Substitutions in a nanobody against an SCP2 domain-containing protein

The target, an SCP2 domain-containing protein from Bacillales, or possibly one domain of it: MRFARPSTEEVFAMIDAALKHDPAAAKGKEGVYQFDLQGEDGGIFQMIIDENGGRAVKGAEKEPNVILILEADHFKDLVAKELNPTVAFMSGKLKIKGNMGLALKLQTLLNSVNF

The starting nanobody: QVQLVETGGGLVQPGGSLRLSCTASGFTSGLRLMRWVRQAPGKGLEWLSGILIKNGITTYADSVKGRFTISRDNAKNTLYLQMNSLQPDDTAVYFCAAYRPRGSGGGGPNEPREYWGQGTQVTVSS

Modelled complex:
């Protein structure tokens, strides 16, 4: 039985739970972050952060302020801290559309949710 | 290496309850996530629930939310799944899994990210 990493849906469920557990972790990072995850186990997901905290959902619930485009496996590497977002961007593994200021906060945001 | 052993499976009537246990042993340092996954006869793997080791945050698939509860005893390195209101379509082999990221995430660069138990059978039948 080949058993891969947790699915993208599982990862976003964990991010959602972490954001709800500690709303202060998202302070200063308000915005709609869309993840266009490519490849097997891909899909569209959003992190939606406002002044009261954050949540994560499958699909495109709100108009994104920034869109992050990468392979699902590379996203899982980012969340697991096996890949640095700056390295991912510089190597072409991560493409960014929209608000670059929000994109720069992504690593800090993922670290702050203590995942 | 991490070894995972599930126990607590068995035969139960519809509406009944069971508690599964999964004991982790070996090199368990750096495990980040533990999960329950099941496989019904002739079907693929279905993720059920997870718990983050560091802070105890739990997650559930919609199909089991409200009926199943994941928990962990840190002192015993044991993961639990309390299953209530069981129905025949909960019949499956239930697996415990543990996740350790490579490199700066805890595990060595050549180690597997995931470890699996052999599973325990749960059968819900009249």
């Amino acid at each position: 039985m080949r058993f891969a990493r947790p699915s993208t849906e599982e990862v976003f469920a964990m991010i959602d739970a972490a954001l709800k557990h500690d709303p202060a972790a998202a302070k200063g990072k308000e915005g709609v972050y869309q993840f266009d995850l490519q490849g097997e186990d891909g899909g569209i997901f959003q992190m939606i952060i406002d002044e009261n905290g954050g949540r994560a959902v499958k699909g495109a619930e709100k108009e994104p302020n920034v869109i992050l485009i990468l392979e699902a496996d590379h996203f899982k590497d980012l969340v697991a801290k096996e890949l640095n977002p700056t390295v991912a961007f510089m190597s072409g593994k991560l493409k960014i559309k929209g608000n670059m200021g929000l994109a720069l906060k992504l690593q800090t945001l993922l670290n702050s949710v203590n995942f | 290496q991490v070894q995972l052993v599930e126990t607590g499976g068995g035969l139960v009537q519809p509406g009944g309850s069971l508690r599964l246990s999964c004991t982790a042993s070996g090199f368990t340092s750096g495990l980040r996530l533990m999960r329950w996954v099941r496989q019904a006869p002739g079907k693929g793997l279905e993720w059920l629930s997870g718990i983050l080791i560091k802070n105890g945050i739990t997650t559930y698939a919609d199909s089991v939310k409200g009926r199943f509860t994941i928990s962990r005893d840190n002192a015993k390195n044991t993961l639990y799944l309390q299953m209530n209101s069981l129905q025949p379509d909960d019949t499956a082999v239930y697996f415990c899994a543990a996740y350790r990221p490579r490199g700066s995430g805890g595990g060595g660069p050549n180690e597997p990210r995931e470890y699996w138990g052999q599973g325990t059978q749960v059968t819900v039948s009249s």

The site combines target helices, including E10, A13, M14, A17, A18, H21 and D77, with loop residues R2 to P6, E82, N114 and F115. At the start, the binder's CDR2 lies against the stretch from A13 to H21 and the target's tail. CDR1 residue R35 forms a salt bridge with target E10, CDR3 residue R113 pairs with target D77 and E82, and framework residues L45 and W116 rest on target F3.

Every structure and binding effect here is computed, and none is measured. Numbering runs sequentially along each chain and follows no antibody scheme. Each variant makes substitutions in the best binder so far, the incumbent.

1. Take I to Q at position 57, P to H at position 101 and R to H at position 102: which binds more tightly, this variant or the starting design? The starting design is predicted to, by a wide margin. There, I57 lies on target A17, A18 and H21, while P101 and the backbone of R102 engage target E82. The variant cannot be placed reliably on the target, so we have no new contacts to explain the loss.

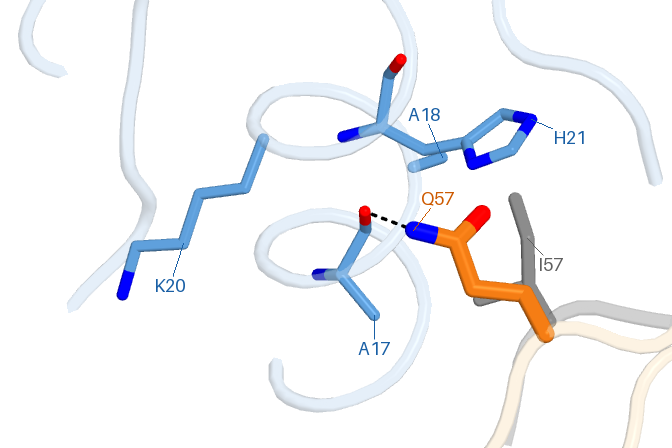
I to Q at position 57, with the old side chain in gray, the new in orange, and target A17, A18, K20 and H21 in blue. These views use one predicted model apiece and draw its polar contacts as dashes; the description keeps to bonds found in a majority of the models.

2. How is binding affected by T to M at position 59, P to Y at position 101 and R to D at position 102? Very negatively, in the prediction. The incumbent's T59 sits against target A13 and M14, and its P101 and R102 meet target E82. An aspartate near that glutamate might be repelled, but with no dependable structure for this complex, that remains a guess.

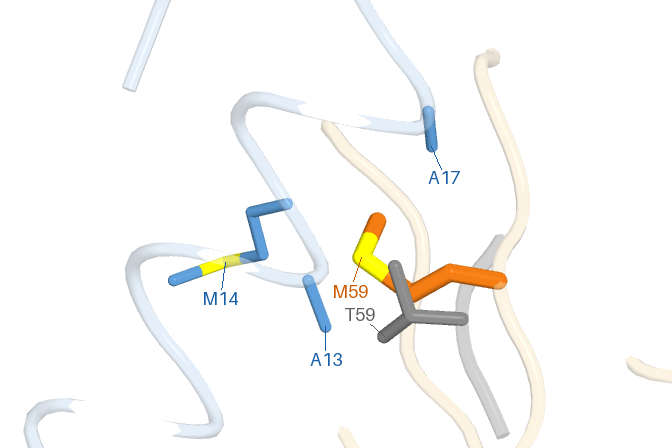
T to M at position 59, beside target A13, M14 and A17.

3. Does the variant with I to V at position 57 and E to D at position 114 outperform the incumbent? Yes, its predicted binding is far better, and both substitutions are carried forward. The smaller V57 keeps target A17 and H21 but gives up A18. Binder D114 still lies against target A4 and R5 and adds a backbone-to-backbone hydrogen bond with A4, perhaps because the shorter side chain lets the main chains settle together. Elsewhere, binder L52 gains target M14, and binder W47 loses its hydrogen bond to target E10. Neither substitution can take the credit alone.

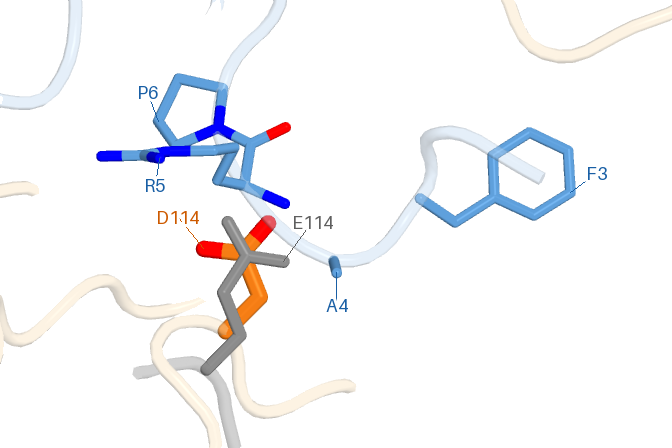
E to D at position 114, beside target F3, A4, R5 and P6.

4. In which direction do I to L at position 51, K to F at position 54 and R to H at position 113 push binding? Downward, as modelled. With either side chain, position 51 only grazes target M14 and position 54 rests on target N114. The clearer change is at 113, where histidine hydrogen-bonds to target E82 but lacks arginine's salt bridges to D77 and E82. A shorter, mostly neutral side chain probably suits this acidic patch less well.

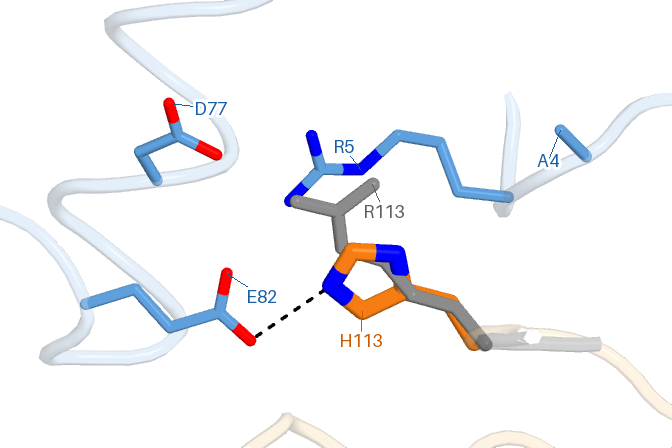
R to H at position 113, with target A4, R5, D77 and E82.

5. Can anyone tell me whether G to D at position 50 and Y to L at position 99 improve affinity? No, predicted affinity drops steeply. In the incumbent, G50 just brushes target M14 and Y99 lies against target P6. A charge beside methionine could be costly, as could removing an aromatic ring from proline, but the variant yields no trustworthy arrangement in which to check either idea.

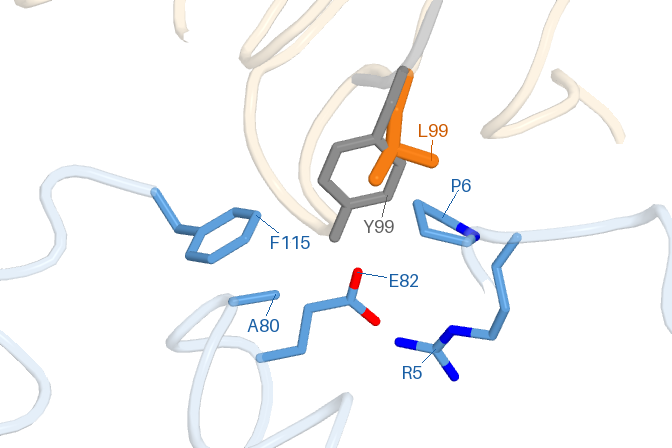
Y to L at position 99, laid onto the earlier design's pose, with target R5, P6, E82 and F115.

6. Set K to E at position 54, Y to R at position 99 and D to E at position 114 against the incumbent: which design binds more tightly? The incumbent is expected to, by far. Binder E54 lets go of target N114. R99 still touches target P6 but brings a positive charge near target R5, a likely repulsion. E114 loses the backbone hydrogen bond to target A4 and only skims that loop. Among other shifts, binder L45 leaves target F3, although binder W47 regains its hydrogen bond to target E10.

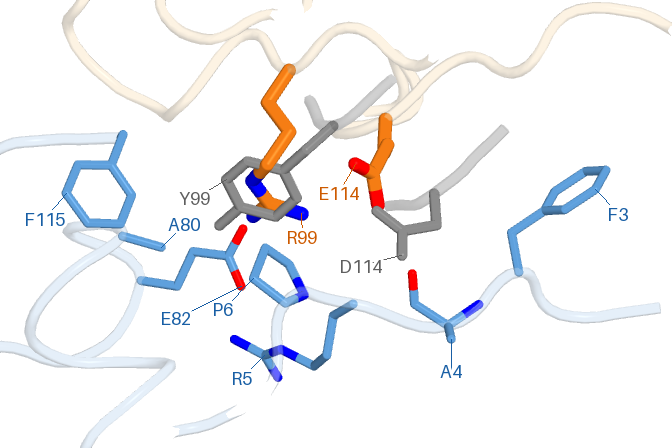
Y to R at position 99 and D to E at position 114, with target F3, A4, R5 and P6.

7. What happens to binding with G to N at position 30 and L to N at position 52? It is predicted to weaken. Position 30 has no lasting contact with the target before or after. Binder L52 nestles against target M14 and F115, whereas N52 here only brushes M14, V113 and N114. This variant seems to surrender hydrophobic contact without gaining hydrogen bonds in return.

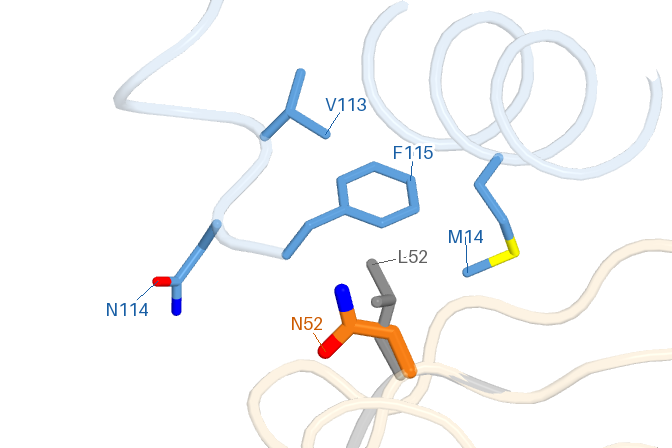
L to N at position 52, with target M14, V113, N114 and F115.

8. Is it fair to say that R to F at position 32, V to Q at position 57 and T to I at position 59 beat the incumbent? No, computed binding is far worse. F32 touches target M14, N114 and F115 but loses arginine's hydrogen bond to the F115 backbone. I59 stays on target A13 and M14 but loses threonine's bond to the A13 backbone. Q57 does hydrogen-bond to the backbone of target A17, yet binder L52, P101 and R113 lose packing against target F115, E82 and R5, respectively. The losses presumably outweigh the gains.

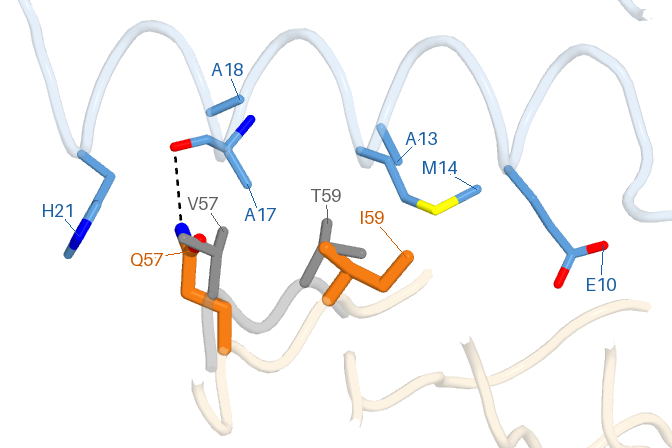
T to I at position 59 and V to Q at position 57, with target A13, M14, A17 and H21.

9. Which way does binding move with G to D at position 50, I to V at position 51 and N to Q at position 55? Sharply downward, by prediction. The original residues hardly reach the target, with G50 and I51 near its M14, and N55 near its H21 and N114. No convincing complex emerges for the variant. Variant 5 shares both D50 and this result, which suggests, without proving, that position 50 has little room for aspartate.

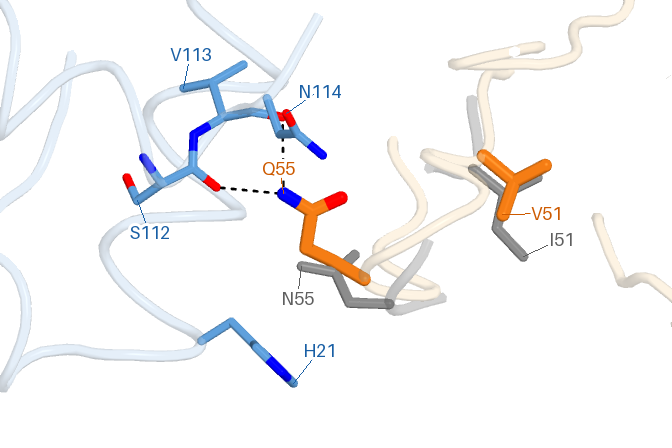
N to Q at position 55 and I to V at position 51, with target H21, S112, V113 and N114.

10. Would you say that R to K at position 32, L to M at position 33 and V to L at position 57 improve affinity? Yes, predicted affinity improves, and all three enter the incumbent. K32 stays against target F115, though without the hydrogen bond, and M33 keeps target P6 and M14. L57 reaches target M14 and A18 as well as A17 and H21, so the larger aliphatic side chain plausibly covers this helix face better. Binder W47 also gains target E9, and binder Y99 gains target F115. We cannot separate these contributions.

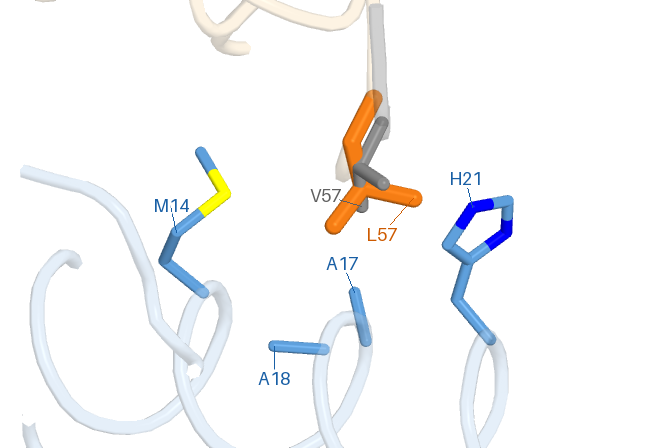
V to L at position 57, with target M14, A17, A18 and H21.

11. Compare the incumbent with a variant carrying Y to H at position 99 and D to E at position 114: which holds the target more tightly? The incumbent, by a large computed margin. H99 keeps target P6 but no longer reaches F115. E114 remains against target A4 and R5 without the backbone hydrogen bond, and binder W47 loses target E9. The smaller ring, the longer acid or both could be responsible.

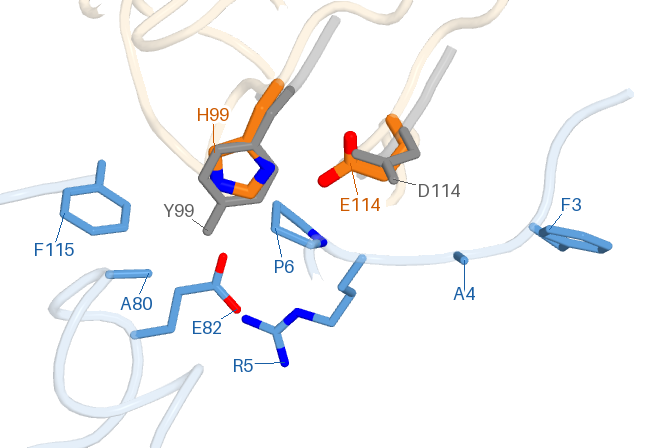
D to E at position 114 and Y to H at position 99, with target A4, R5, P6 and F115.

12. How does binding respond to K to Q at position 32, K to E at position 54 and N to T at position 55? Negatively, as modelled. Q32 keeps target F115, and T55 settles against target N114 as E54 withdraws from it. Binder L57 loses target A17 and binder Y99 loses target F115, although binder D114 gains a hydrogen bond to the backbone of target R5. The target chain as shown ends at F115, so removing lysines and adding an acid near its terminal carboxylate may be unfavorable.

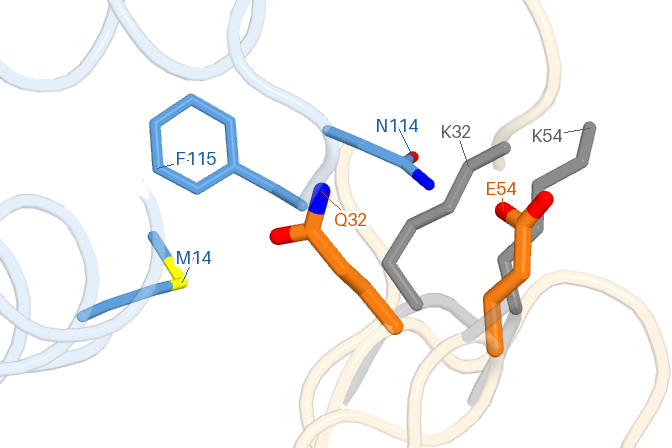
K to Q at position 32 and K to E at position 54, with target M14, N114 and F115.

13. Is it true that the variant with L to N at position 52 and N to T at position 55 outperforms the incumbent? It is predicted to, and it becomes the new incumbent. N52 gives up target F115 but keeps M14 and hydrogen-bonds to the backbone of V113 and N114. T55 makes no persistent contact. Binder D114 gains a bond to the backbone of target R5, while binder L57 loses target A17. Both substitutions have appeared in losing variants, so context seems to matter: here, unlike in variant 7, the amide at 52 finds partners.

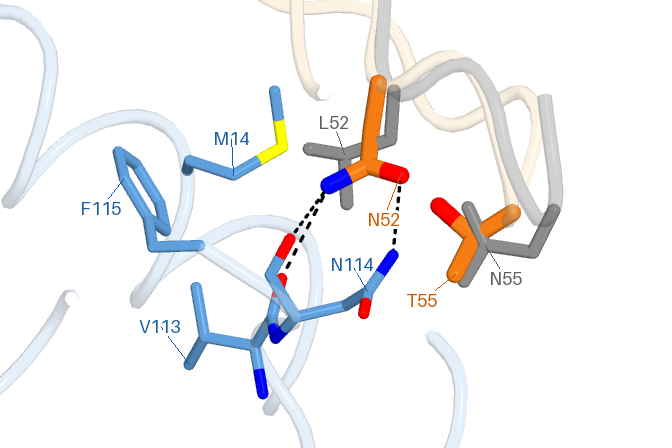
L to N at position 52 and N to T at position 55, with target M14, V113, N114 and F115.

14. Where do R to Y at position 35, T to V at position 59 and Y to L at position 99 send binding? Far downward, in the prediction. The incumbent's R35 pairs with target E10 and touches P6, its T59 lies on target A13 and M14, and its Y99 spans target P6 and F115. Tyrosine cannot replace that salt bridge, but the variant's placement is too uncertain to show which loss matters.

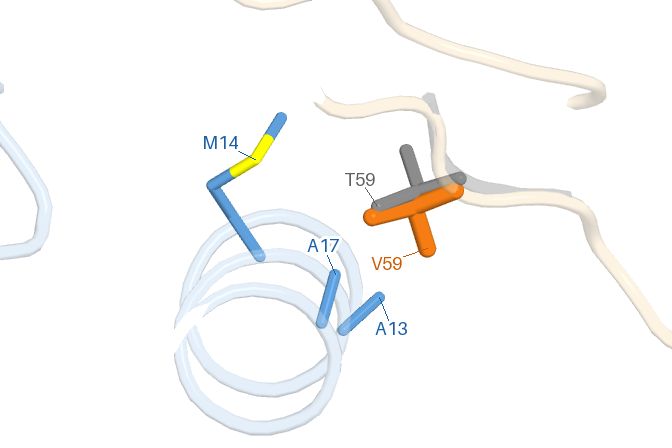
T to V at position 59, laid onto the earlier design's pose, with target A13, M14 and A17.

15. Could someone tell me whether R to Y at position 102 and R to K at position 113 improve affinity? No, predicted affinity falls a long way. Y102 preserves both the packing and the backbone hydrogen bond with target E82. K113 keeps the salt bridge to E82 but loses target D77 and the packing against target R5. Binder L45, D114 and W116 also shed contacts with the target's N-terminal loop. Arginine's broad guanidinium group may span the acidic pair in a way lysine cannot.

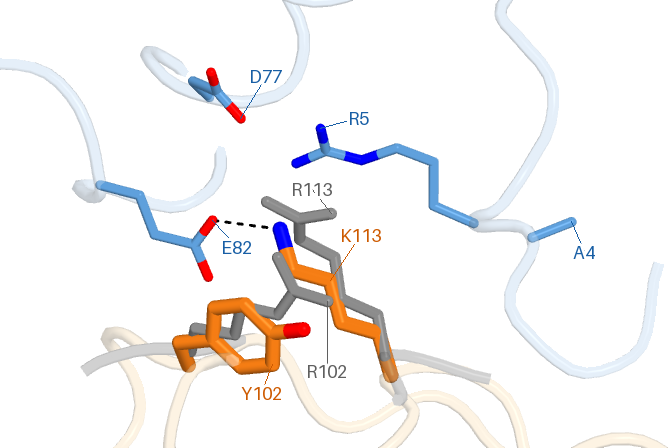
R to K at position 113 and R to Y at position 102, with target A4, R5, D77 and E82.

The best design overall is variant 13, which carries K32, M33, N52, T55, L57 and D114. It is predicted to bind far better than the start, and its interface is modelled with confidence.

Its sequence: QVQLVETGGGLVQPGGSLRLSCTASGFTSGLKMMRWVRQAPGKGLEWLSGINIKTGLTTYADSVKGRFTISRDNAKNTLYLQMNSLQPDDTAVYFCAAYRPRGSGGGGPNEPRDYWGQGTQVTVSS

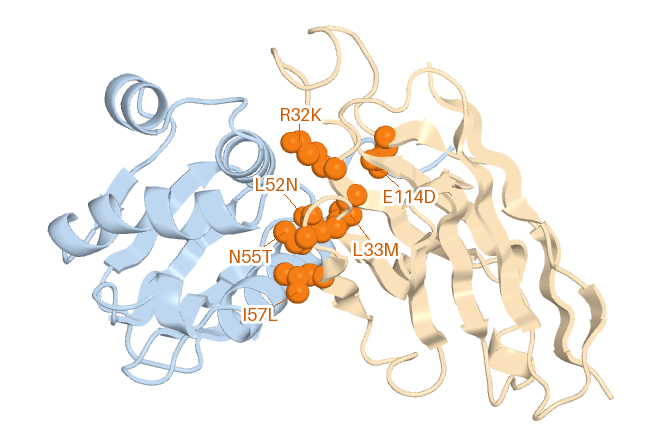
The whole final complex, with the target pale blue, the binder pale orange and the side chains that differ from the start as orange spheres.

So what does this target want from a binder? Since substitutions always arrive together, each preference is an inference. Along the target helix from E10 to H21, the predictions favor an aliphatic side chain at binder position 57, leucine in the best design, with threonine at 59 and arginine at 35 to pair with target E10. At the target's tail, they favor lysines at 32 and 54, and methionine at 33 and tyrosine at 99 to span target P6 and F115. Asparagine suits position 52 when it can hydrogen-bond to the tail's backbone.

The predictions also favor arginine at 113 for target D77 and E82, with the backbone of binder R102 engaging E82, and aspartate at 114 along target A4 and R5. The binder's hydrophobic V37, L45 and W116 surround target F3, and its W47 lies on the helix, though none of these is varied. What they disfavor, in the combinations tried, is an acid at 50 or 54, glutamine at 57, a return to glutamate at 114, and replacing the binder's R35, T59, Y99, P101, R102 or R113.